Student: The target is a TetR family transcriptional regulator from Bacillaceae, possibly just one domain of it.

Target sequence: MTNVLQSKGQDRKVEILDAALTLFVKNGFNRTSIQDIADAAGITKGGLYHYLKSKEEILFLLHERFISEGYSKLKLIEEESLPTEEKLVKLLKTHLEIIKDYKDDITIFYKEYNNLSPENYKIVMNKRDDYESIFINVLEEGRINGVFNIENSRISSFFILGASNFMYHWYNPNGEKPMDELARIYLNIIKNGILNEKDKA

Starting minibinder: DEEFEYLDKKLPFGPYDMLIRLRDMSDEDLEKIEKRLKKFKKRVKEYEKSKDKDIRKIAKPIVKSLEFALEMIERLRKKRKKEKKS

Here is the predicted structure of the unmutated complex.
């Protein structure tokens, strides 16, 4: 009984977020009302307020769901007993899969993040720092043990994440190459840029 | 300094985030990073010549980020030299 009710509550929250995302993509954040979202989710406005306090909170929750899933997956990889280069490969592949799976969420967030409250903006930025720290730690490990020829793990992390983030602009799931192949191409370019030249001989 | 004007309105991993990360570095570290980034850019630019359009699409944003970082390092070093002479 309790698990069924909790599952329905979680499903309803997901339905509300998905309905809101669809409307934000179609009509824009500012032109979408709480009533529009309630109607699209098939509930009353009062019912929607049981799950959410504001339209701004929906924007925040759309970010939280992709960053939390991504962080959890990256954290598991960081904790694996793997060679440093293999960790970086898995981290980047997982990051690109998050971009693929959450393209609309990410697009709306980047378009509308100025609508976040100062409090929620700070939480978002802290979560993004935590997400990046996993990359920084693996890059630093490779720098120290000589696998990666980099001067600063934070600057290298910026390039790796910054460049891969542009993928949401051009990625076509109906394109000729699957994500696995695109990830291998991206990783090869990055590895050739950061690998120690002596190790390549 | 207007070129370092308010950064919290920009997307993460954008130009202003790079400026913040660079501003914390010593002149010695900036010089070492500049040399490494030039080598990295040279290697990645070869991928912009690929016959494969997907390789070009992946390489172009990396090159643009590297070019921006190198420009910012140059501006920071010039600014610091002026401040030392003051």
């Amino acid at each position: 009984m309790t698990n069924v009710l909790q599952s329905k509550g979680q499903d309803r929250k997901v339905e509300i977020l998905d309905a809101a995302l669809t409307l934000f993509v179609k009509n824009g954040f500012n032109r979408t009302s709480i009533q529009d979202i309630a109607d699209a989710a098939g509930i009353t406005k009062g019912g929607l307020y049981h799950y959410l306090k504001s339209k701004e909170e929906i924007l925040f929750l759309l970010h939280e769901r992709f960053i939390s899933e991504g962080y959890s997956k990256l954290k598991l990889i960081e904790e694996e007993s793997l060679p440093t280069e293999e960790k970086l490969v898995k981290l980047l592949k997982t990051h690109l899969e998050i971009i693929k799976d959450y393209k609309d969420d990410i697009t709306i967030f980047y378009k509308e993040y100025n609508n976040l409250s100062p409090e929620n903006y700070k939480i978002v930025m802290n979560k993004r720092d935590d997400y990046e720290s996993i990359f920084i730690n693996v890059l630093e490990e490779g720098r120290i043990n000589g696998v990666f020829n980099i001067e600063n793990s934070r600057i290298s992390s910026f390039f790796i994440l910054g460049a891969s983030n542009f993928m949401y602009h051009w990625y076509n799931p109906n394109g000729e190459k699957p994500m696995d192949e695109l990830a291998r191409i991206y990783l090869n370019i990055i590895k050739n840029g950061i690998l120690n030249e002596k190790d390549k001989a | 300094d207007e070129e370092f004007e308010y950064l919290d309105k920009k997307l993460p991993f954008g130009p202003y985030d790079m400026l913040i990360r660079l501003r914390d570095m010593s002149d010695e570290d900036l010089e070492k990073i500049e040399k490494r980034l030039k080598k990295f850019k040279k290697r990645v630019k070869e991928y912009e010549k690929s016959k494969d359009k997907d390789i070009r699409k992946i390489a172009k944003p990396i090159v643009k980020s590297l070019e921006f970082a190198l420009e910012m390092i140059e501006r920071l070093r010039k600014k610091r030299k002026k401040e030392k002479k003051s």

How does this design sit?

Tutor: All structures and binding outcomes here are computed predictions, with no measurement behind them. Residues numbered above 100 are the target's, and the rest are the binder's.

The binder's first loop runs past target Y113 and M125. Helix 2 rests on I155, F158 and F159, with R21 forming a salt bridge to E132. Helix 3 passes I189 and G193, while helix 4 covers a largely hydrophobic stretch including F159, A163, W170 and I185. This design is our first baseline.

Student: What happens with F13Q and D54S?

Tutor: The pair is predicted to be neutral. Loop residue 13 leaves target E132, F158 and L161 for K111 and Y168 as the pose shifts. S54 replaces a salt bridge to K177 with a hydrogen bond. The new contacts may offset the losses.

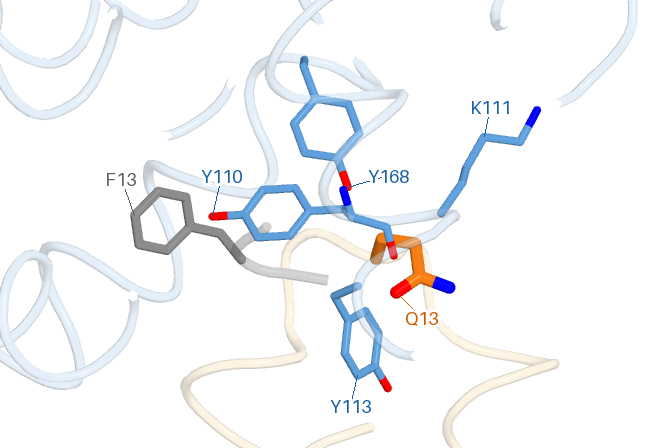
F13Q near target K111 and Y168, with the old side chain gray, the new one orange and target residues blue. Dashes in these pictures mark polar contacts in a single prediction; the description keeps to bonds found in a majority of the models.

Student: And K39R with K57I?

Tutor: No change in affinity is expected. Either basic residue at 39 only grazes target E197. Position 57 loses its contact with W170 and the pose shifts, so that contact seems dispensable.

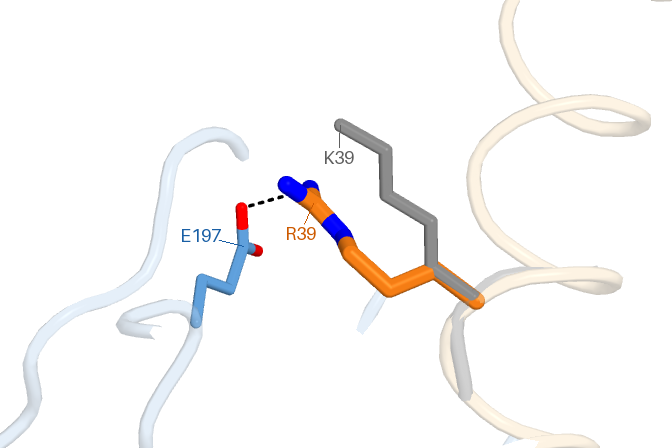
K39R beside target E197.

Student: What about R21Y and I62K?

Tutor: This variant is predicted to impair binding severely. It has no reliable pose, so its contacts are unknown. Tyrosine cannot keep the salt bridge to target E132, and lysine puts a charge where isoleucine touched A163. Either could be responsible.

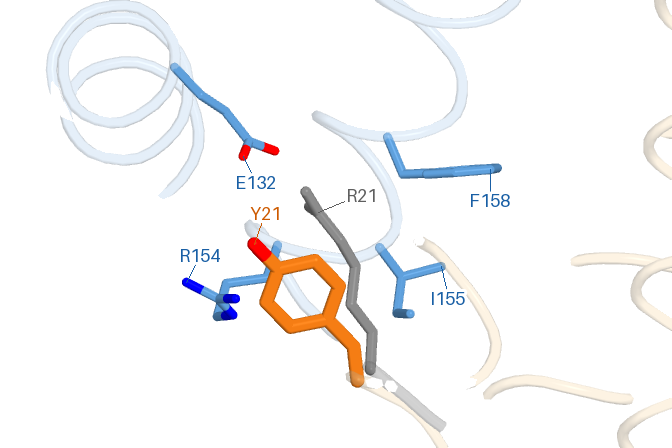
R21Y laid onto the baseline pose, near target E132, R154, I155 and F158.

Student: How do D8I and M18W fare?

Tutor: They come out level in the prediction. Position 8 still makes only glancing contact. W18 keeps methionine's packing on target F158 and F159, adding G162 and a hydrogen bond to the F158 backbone. But the pose shifts and F13 loses E132 and F158, perhaps cancelling the gain.

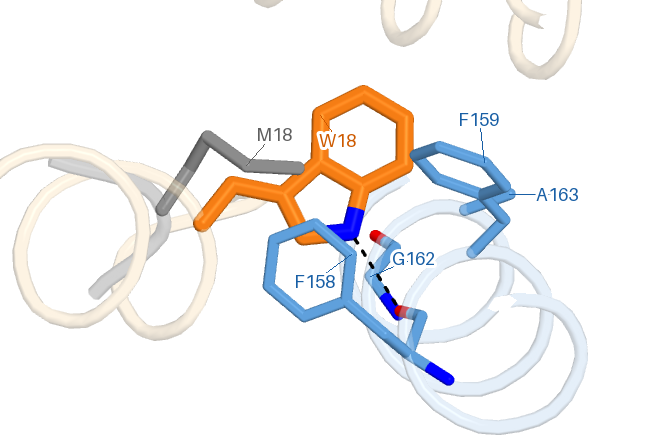
M18W against target F158, F159 and G162.

Student: R43H together with I55V?

Tutor: These are expected to enhance affinity greatly. In helix 3, R43 paired with target E197 but also lay near the positive K200. H43 packs on N192 and G193 and hydrogen-bonds to the I189 backbone, while V55 keeps isoleucine's contact with I185. A compact, mostly uncharged ring may fit better and avoid repulsion, though neither substitution is tested alone. Both enter the baseline.

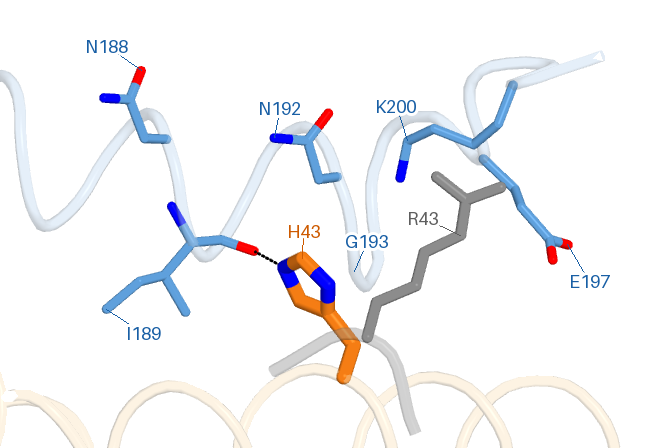
R43H among target I189, N192, G193, E197 and K200.

Student: What does I62F do?

Tutor: It is predicted to improve binding. From helix 4, isoleucine packed only on target A163, whereas phenylalanine also reaches Y186, I189 and I190. The ring probably fills a hydrophobic hollow that was partly empty. F62 is carried forward.

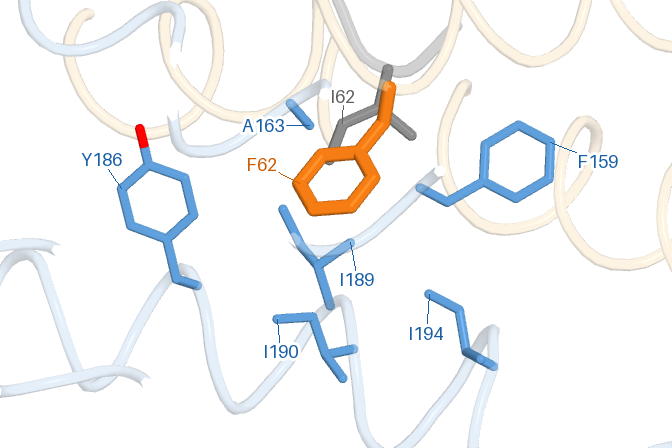
I62F with target A163, Y186, I189 and I190.

Student: And F62L?

Tutor: Leucine comes out far behind in the prediction. It keeps target A163 but loses Y186, I189 and I190. The pose shifts, and the binder's first loop loses contacts too. Hydrophobic character alone seems insufficient here without the ring's reach.

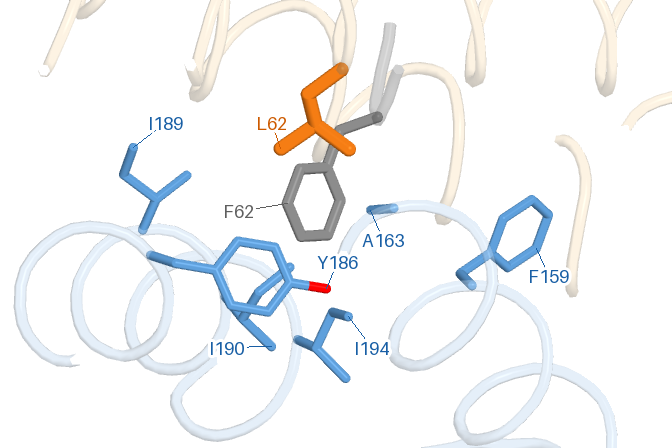
F62L near target A163, Y186, I189 and I190.

Student: How about L11I?

Tutor: The substitution is predicted to be neutral. This loop residue keeps target Y113 and loses Y110, while neighbouring P12 picks up F109. The aromatic patch apparently accepts either shape, and L11 stays.

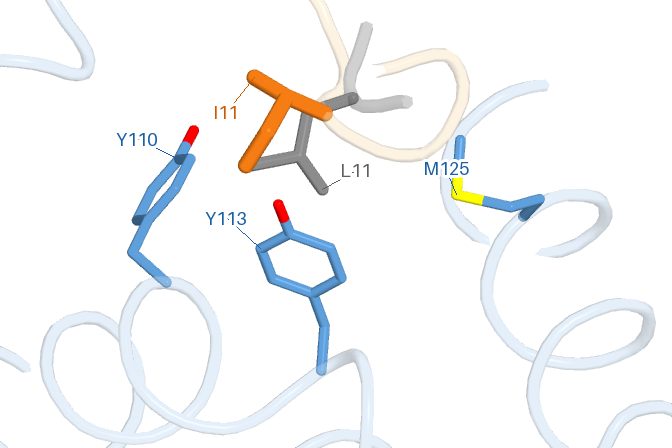
L11I beside target Y110 and Y113.

Student: What of E3V with F40I?

Tutor: Affinity is expected to stay about the same. V3 touches target F166 as glutamate did. I40 retains G193 and I194 but gives up F159 and I189. New contacts from the binder's helix 1, including Y6 on N165 and Y168, may compensate.

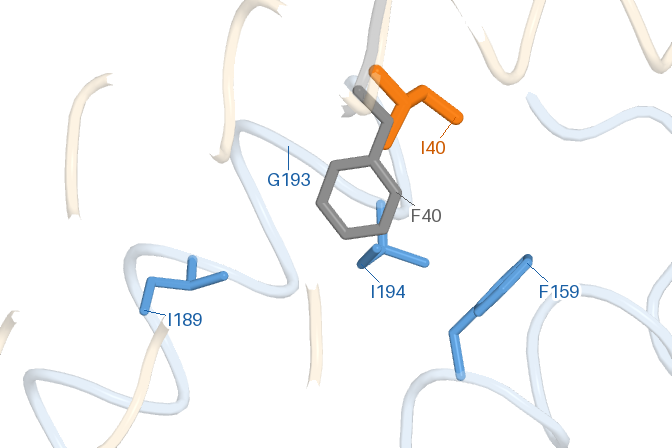
F40I near target F159, I189, G193 and I194.

Student: Next, R21Q and F40Y?

Tutor: Together they are predicted to be deleterious. Q21 hydrogen-bonds to target N152 but lacks arginine's salt bridge to E132 and packing on F158. Y40 hydrogen-bonds to the I189 backbone but loses F159 and I194, and the pose shifts. The new bonds seem poor compensation, though the blame cannot be divided.

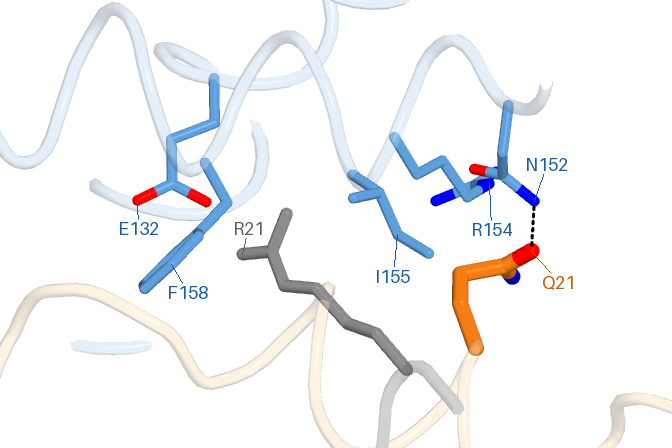
R21Q near target E132, N152, R154, I155 and F158.

Student: What if P12L accompanies F62L?

Tutor: The prediction puts that variant far behind. L12 loses proline's contact with target M125, and L62 touches A163 and Y186 but misses I189 and I190 in a shifted pose. Since F62L alone is expected to cost a great deal, this says little about position 12.

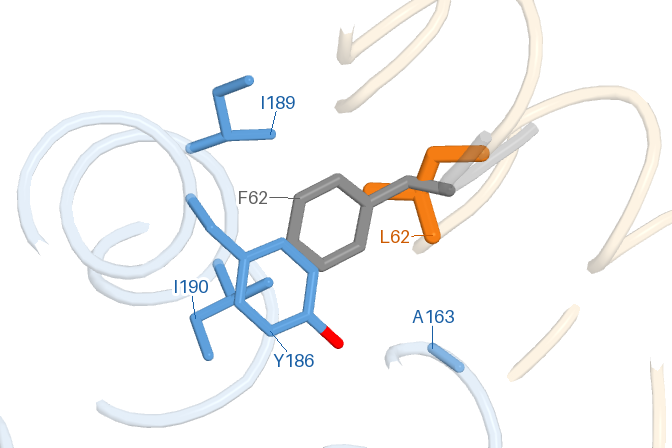
F62L near target A163, Y186, I189 and I190.

Student: And I58Y?

Tutor: It is expected to reduce affinity sharply. Isoleucine in helix 4 nestles against target W170, I185 and Y186. Tyrosine touches L182 and I185 instead, and the binder adopts a different pose. The ring is probably too bulky for the original site.

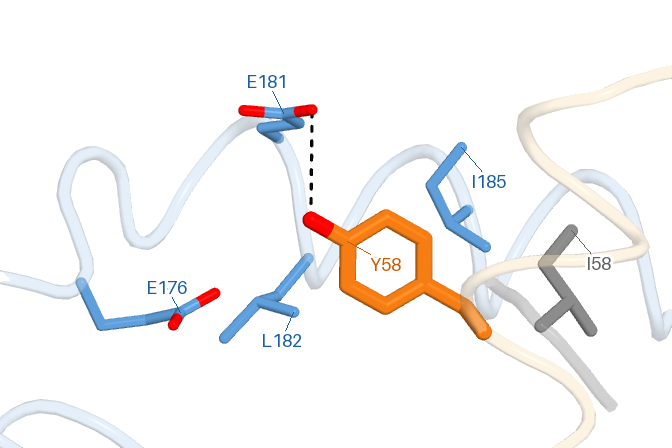
I58Y with target L182 and I185.

Student: How do Y47L and L66R turn out?

Tutor: They are predicted to impair binding badly. L47 keeps target I189 but cannot make tyrosine's hydrogen bond to N188. R66 loses leucine's packing on F159, and the binder sits differently. A charge beside that aromatic ring is a plausible cause, but neither substitution is isolated.

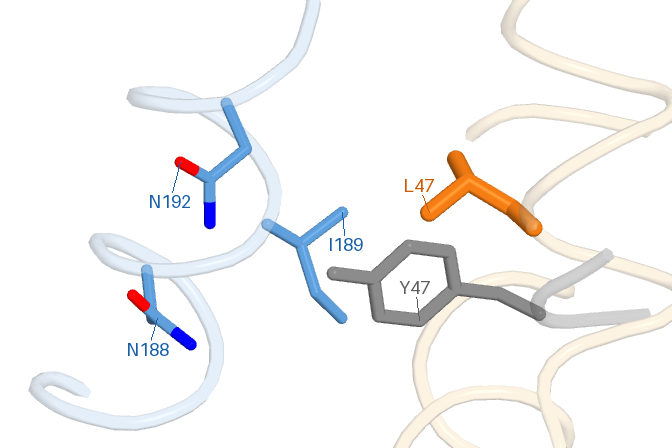
Y47L near target N188, I189 and N192.

Student: What about D17R?

Tutor: The substitution is predicted to be strongly deleterious. In helix 2, aspartate packed on target F158. Arginine forms a salt bridge with D129 instead, and both it and R21 lose F158. The new charge pair apparently cannot replace that packing, and R17 may also repel R21, a helical turn away.

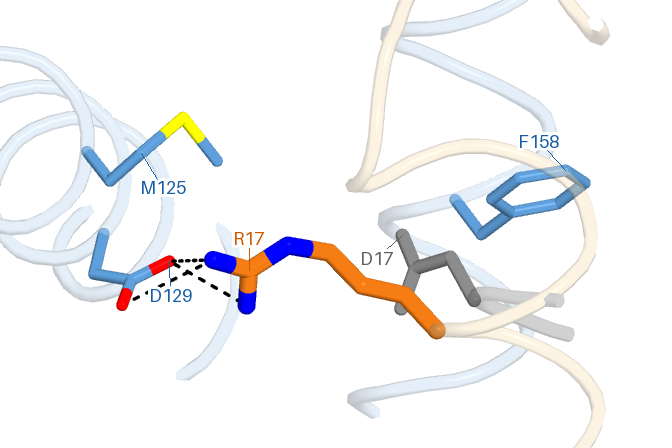
D17R near target M125, D129 and F158.

Student: A59V with F68H?

Tutor: This pair comes out far behind in the prediction. Position 59 only brushes target I189 before and after, and neither residue at 68 makes a lasting contact. The pose shifts and the first loop loses contacts, but the local contacts don't explain why.

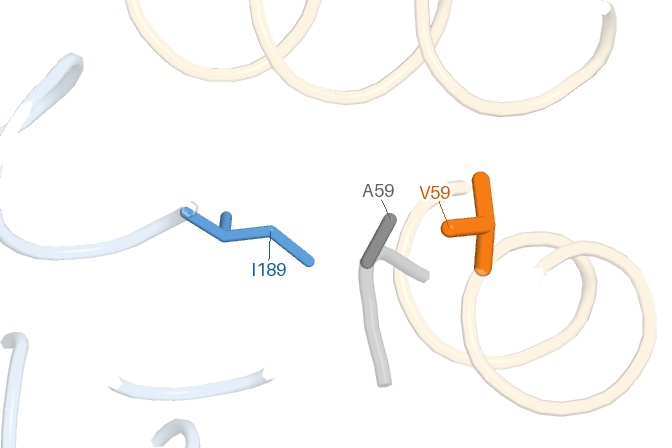
A59V beside target I189.

Student: And L7H with K9R?

Tutor: That combination is predicted to be beneficial. Position 7 stays off the target, and K9 had no stable contact in the baseline. R9 packs on target Y113 and Y121 and hydrogen-bonds to the backbones of Y113 and L116. Arginine's flat guanidinium group suits aromatic rings and backbone carbonyls, making it the likelier contributor, though it isn't tested alone. Both join the baseline.

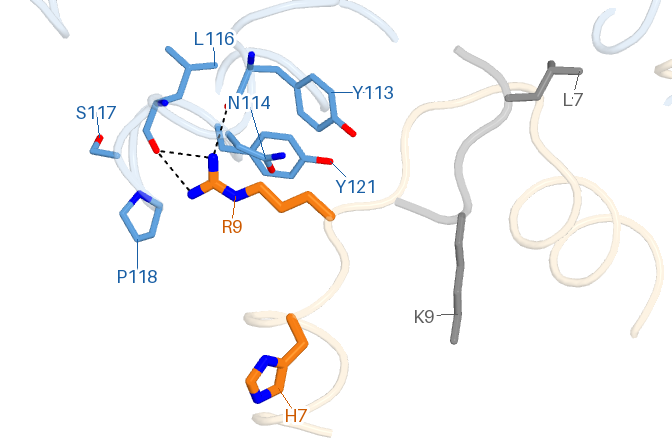
K9R and L7H, with target Y113, L116 and Y121.

Student: What do P61D and F62V do?

Tutor: A large reduction in affinity is expected. D61 keeps target F166 and gains a hydrogen bond to W170, but loses A163. V62 retains only Y186 from phenylalanine's contacts. This fits the need for a large side chain at 62, although aspartate on a hydrophobic surface may contribute.

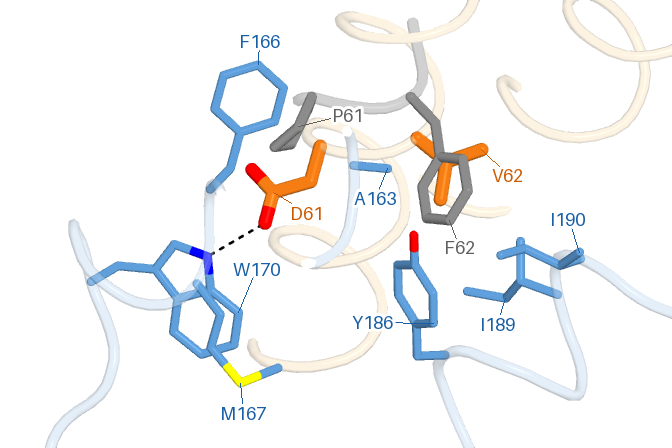
F62V and P61D near target A163, F166, W170, Y186, I189 and I190.

Student: Which design is best overall?

Tutor: The one carrying L7H, K9R, R43H, I55V and I62F. It is predicted to bind far better than the start, with a confidently modelled interface.

Final sequence: DEEFEYHDRKLPFGPYDMLIRLRDMSDEDLEKIEKRLKKFKKHVKEYEKSKDKDVRKIAKPFVKSLEFALEMIERLRKKRKKEKKS

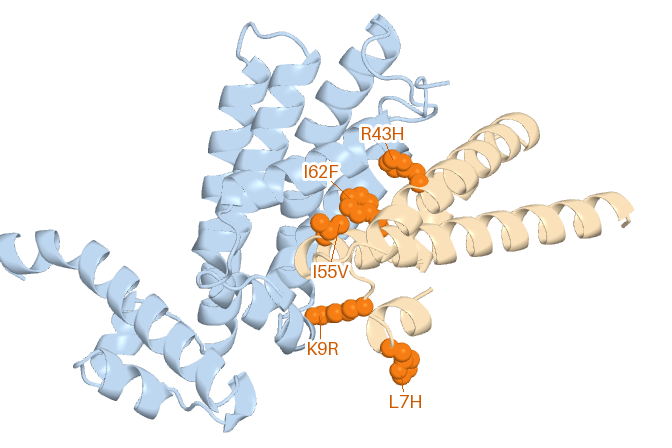
The final complex, with the target pale blue, the binder pale orange and the side chains that differ from the start as orange spheres.

Student: So what does this target want from a binder?

Tutor: The predictions favor a closely fitted hydrophobic core. Binder position 62 does best with phenylalanine spanning target A163, Y186, I189 and I190, while 58 prefers isoleucine to tyrosine against W170 and I185. Nonpolar M18, L37, F40 and L66 cover F159, and D17 and R21 sit on F158, with R21 also pairing with E132.

At the edges, they favor arginine at 9 against target Y113 and Y121, and histidine at 43 against N192 and G193, each supported only alongside a partner substitution. Position 11 accepts leucine or isoleucine.

They argue against smaller side chains at 62, a bulky ring at 58 and arginine at 17. Less certainly, they discourage charges at 61, 62 and 66, and replacing R21. Across these variants, a new hydrogen bond or salt bridge does not reliably make up for lost packing.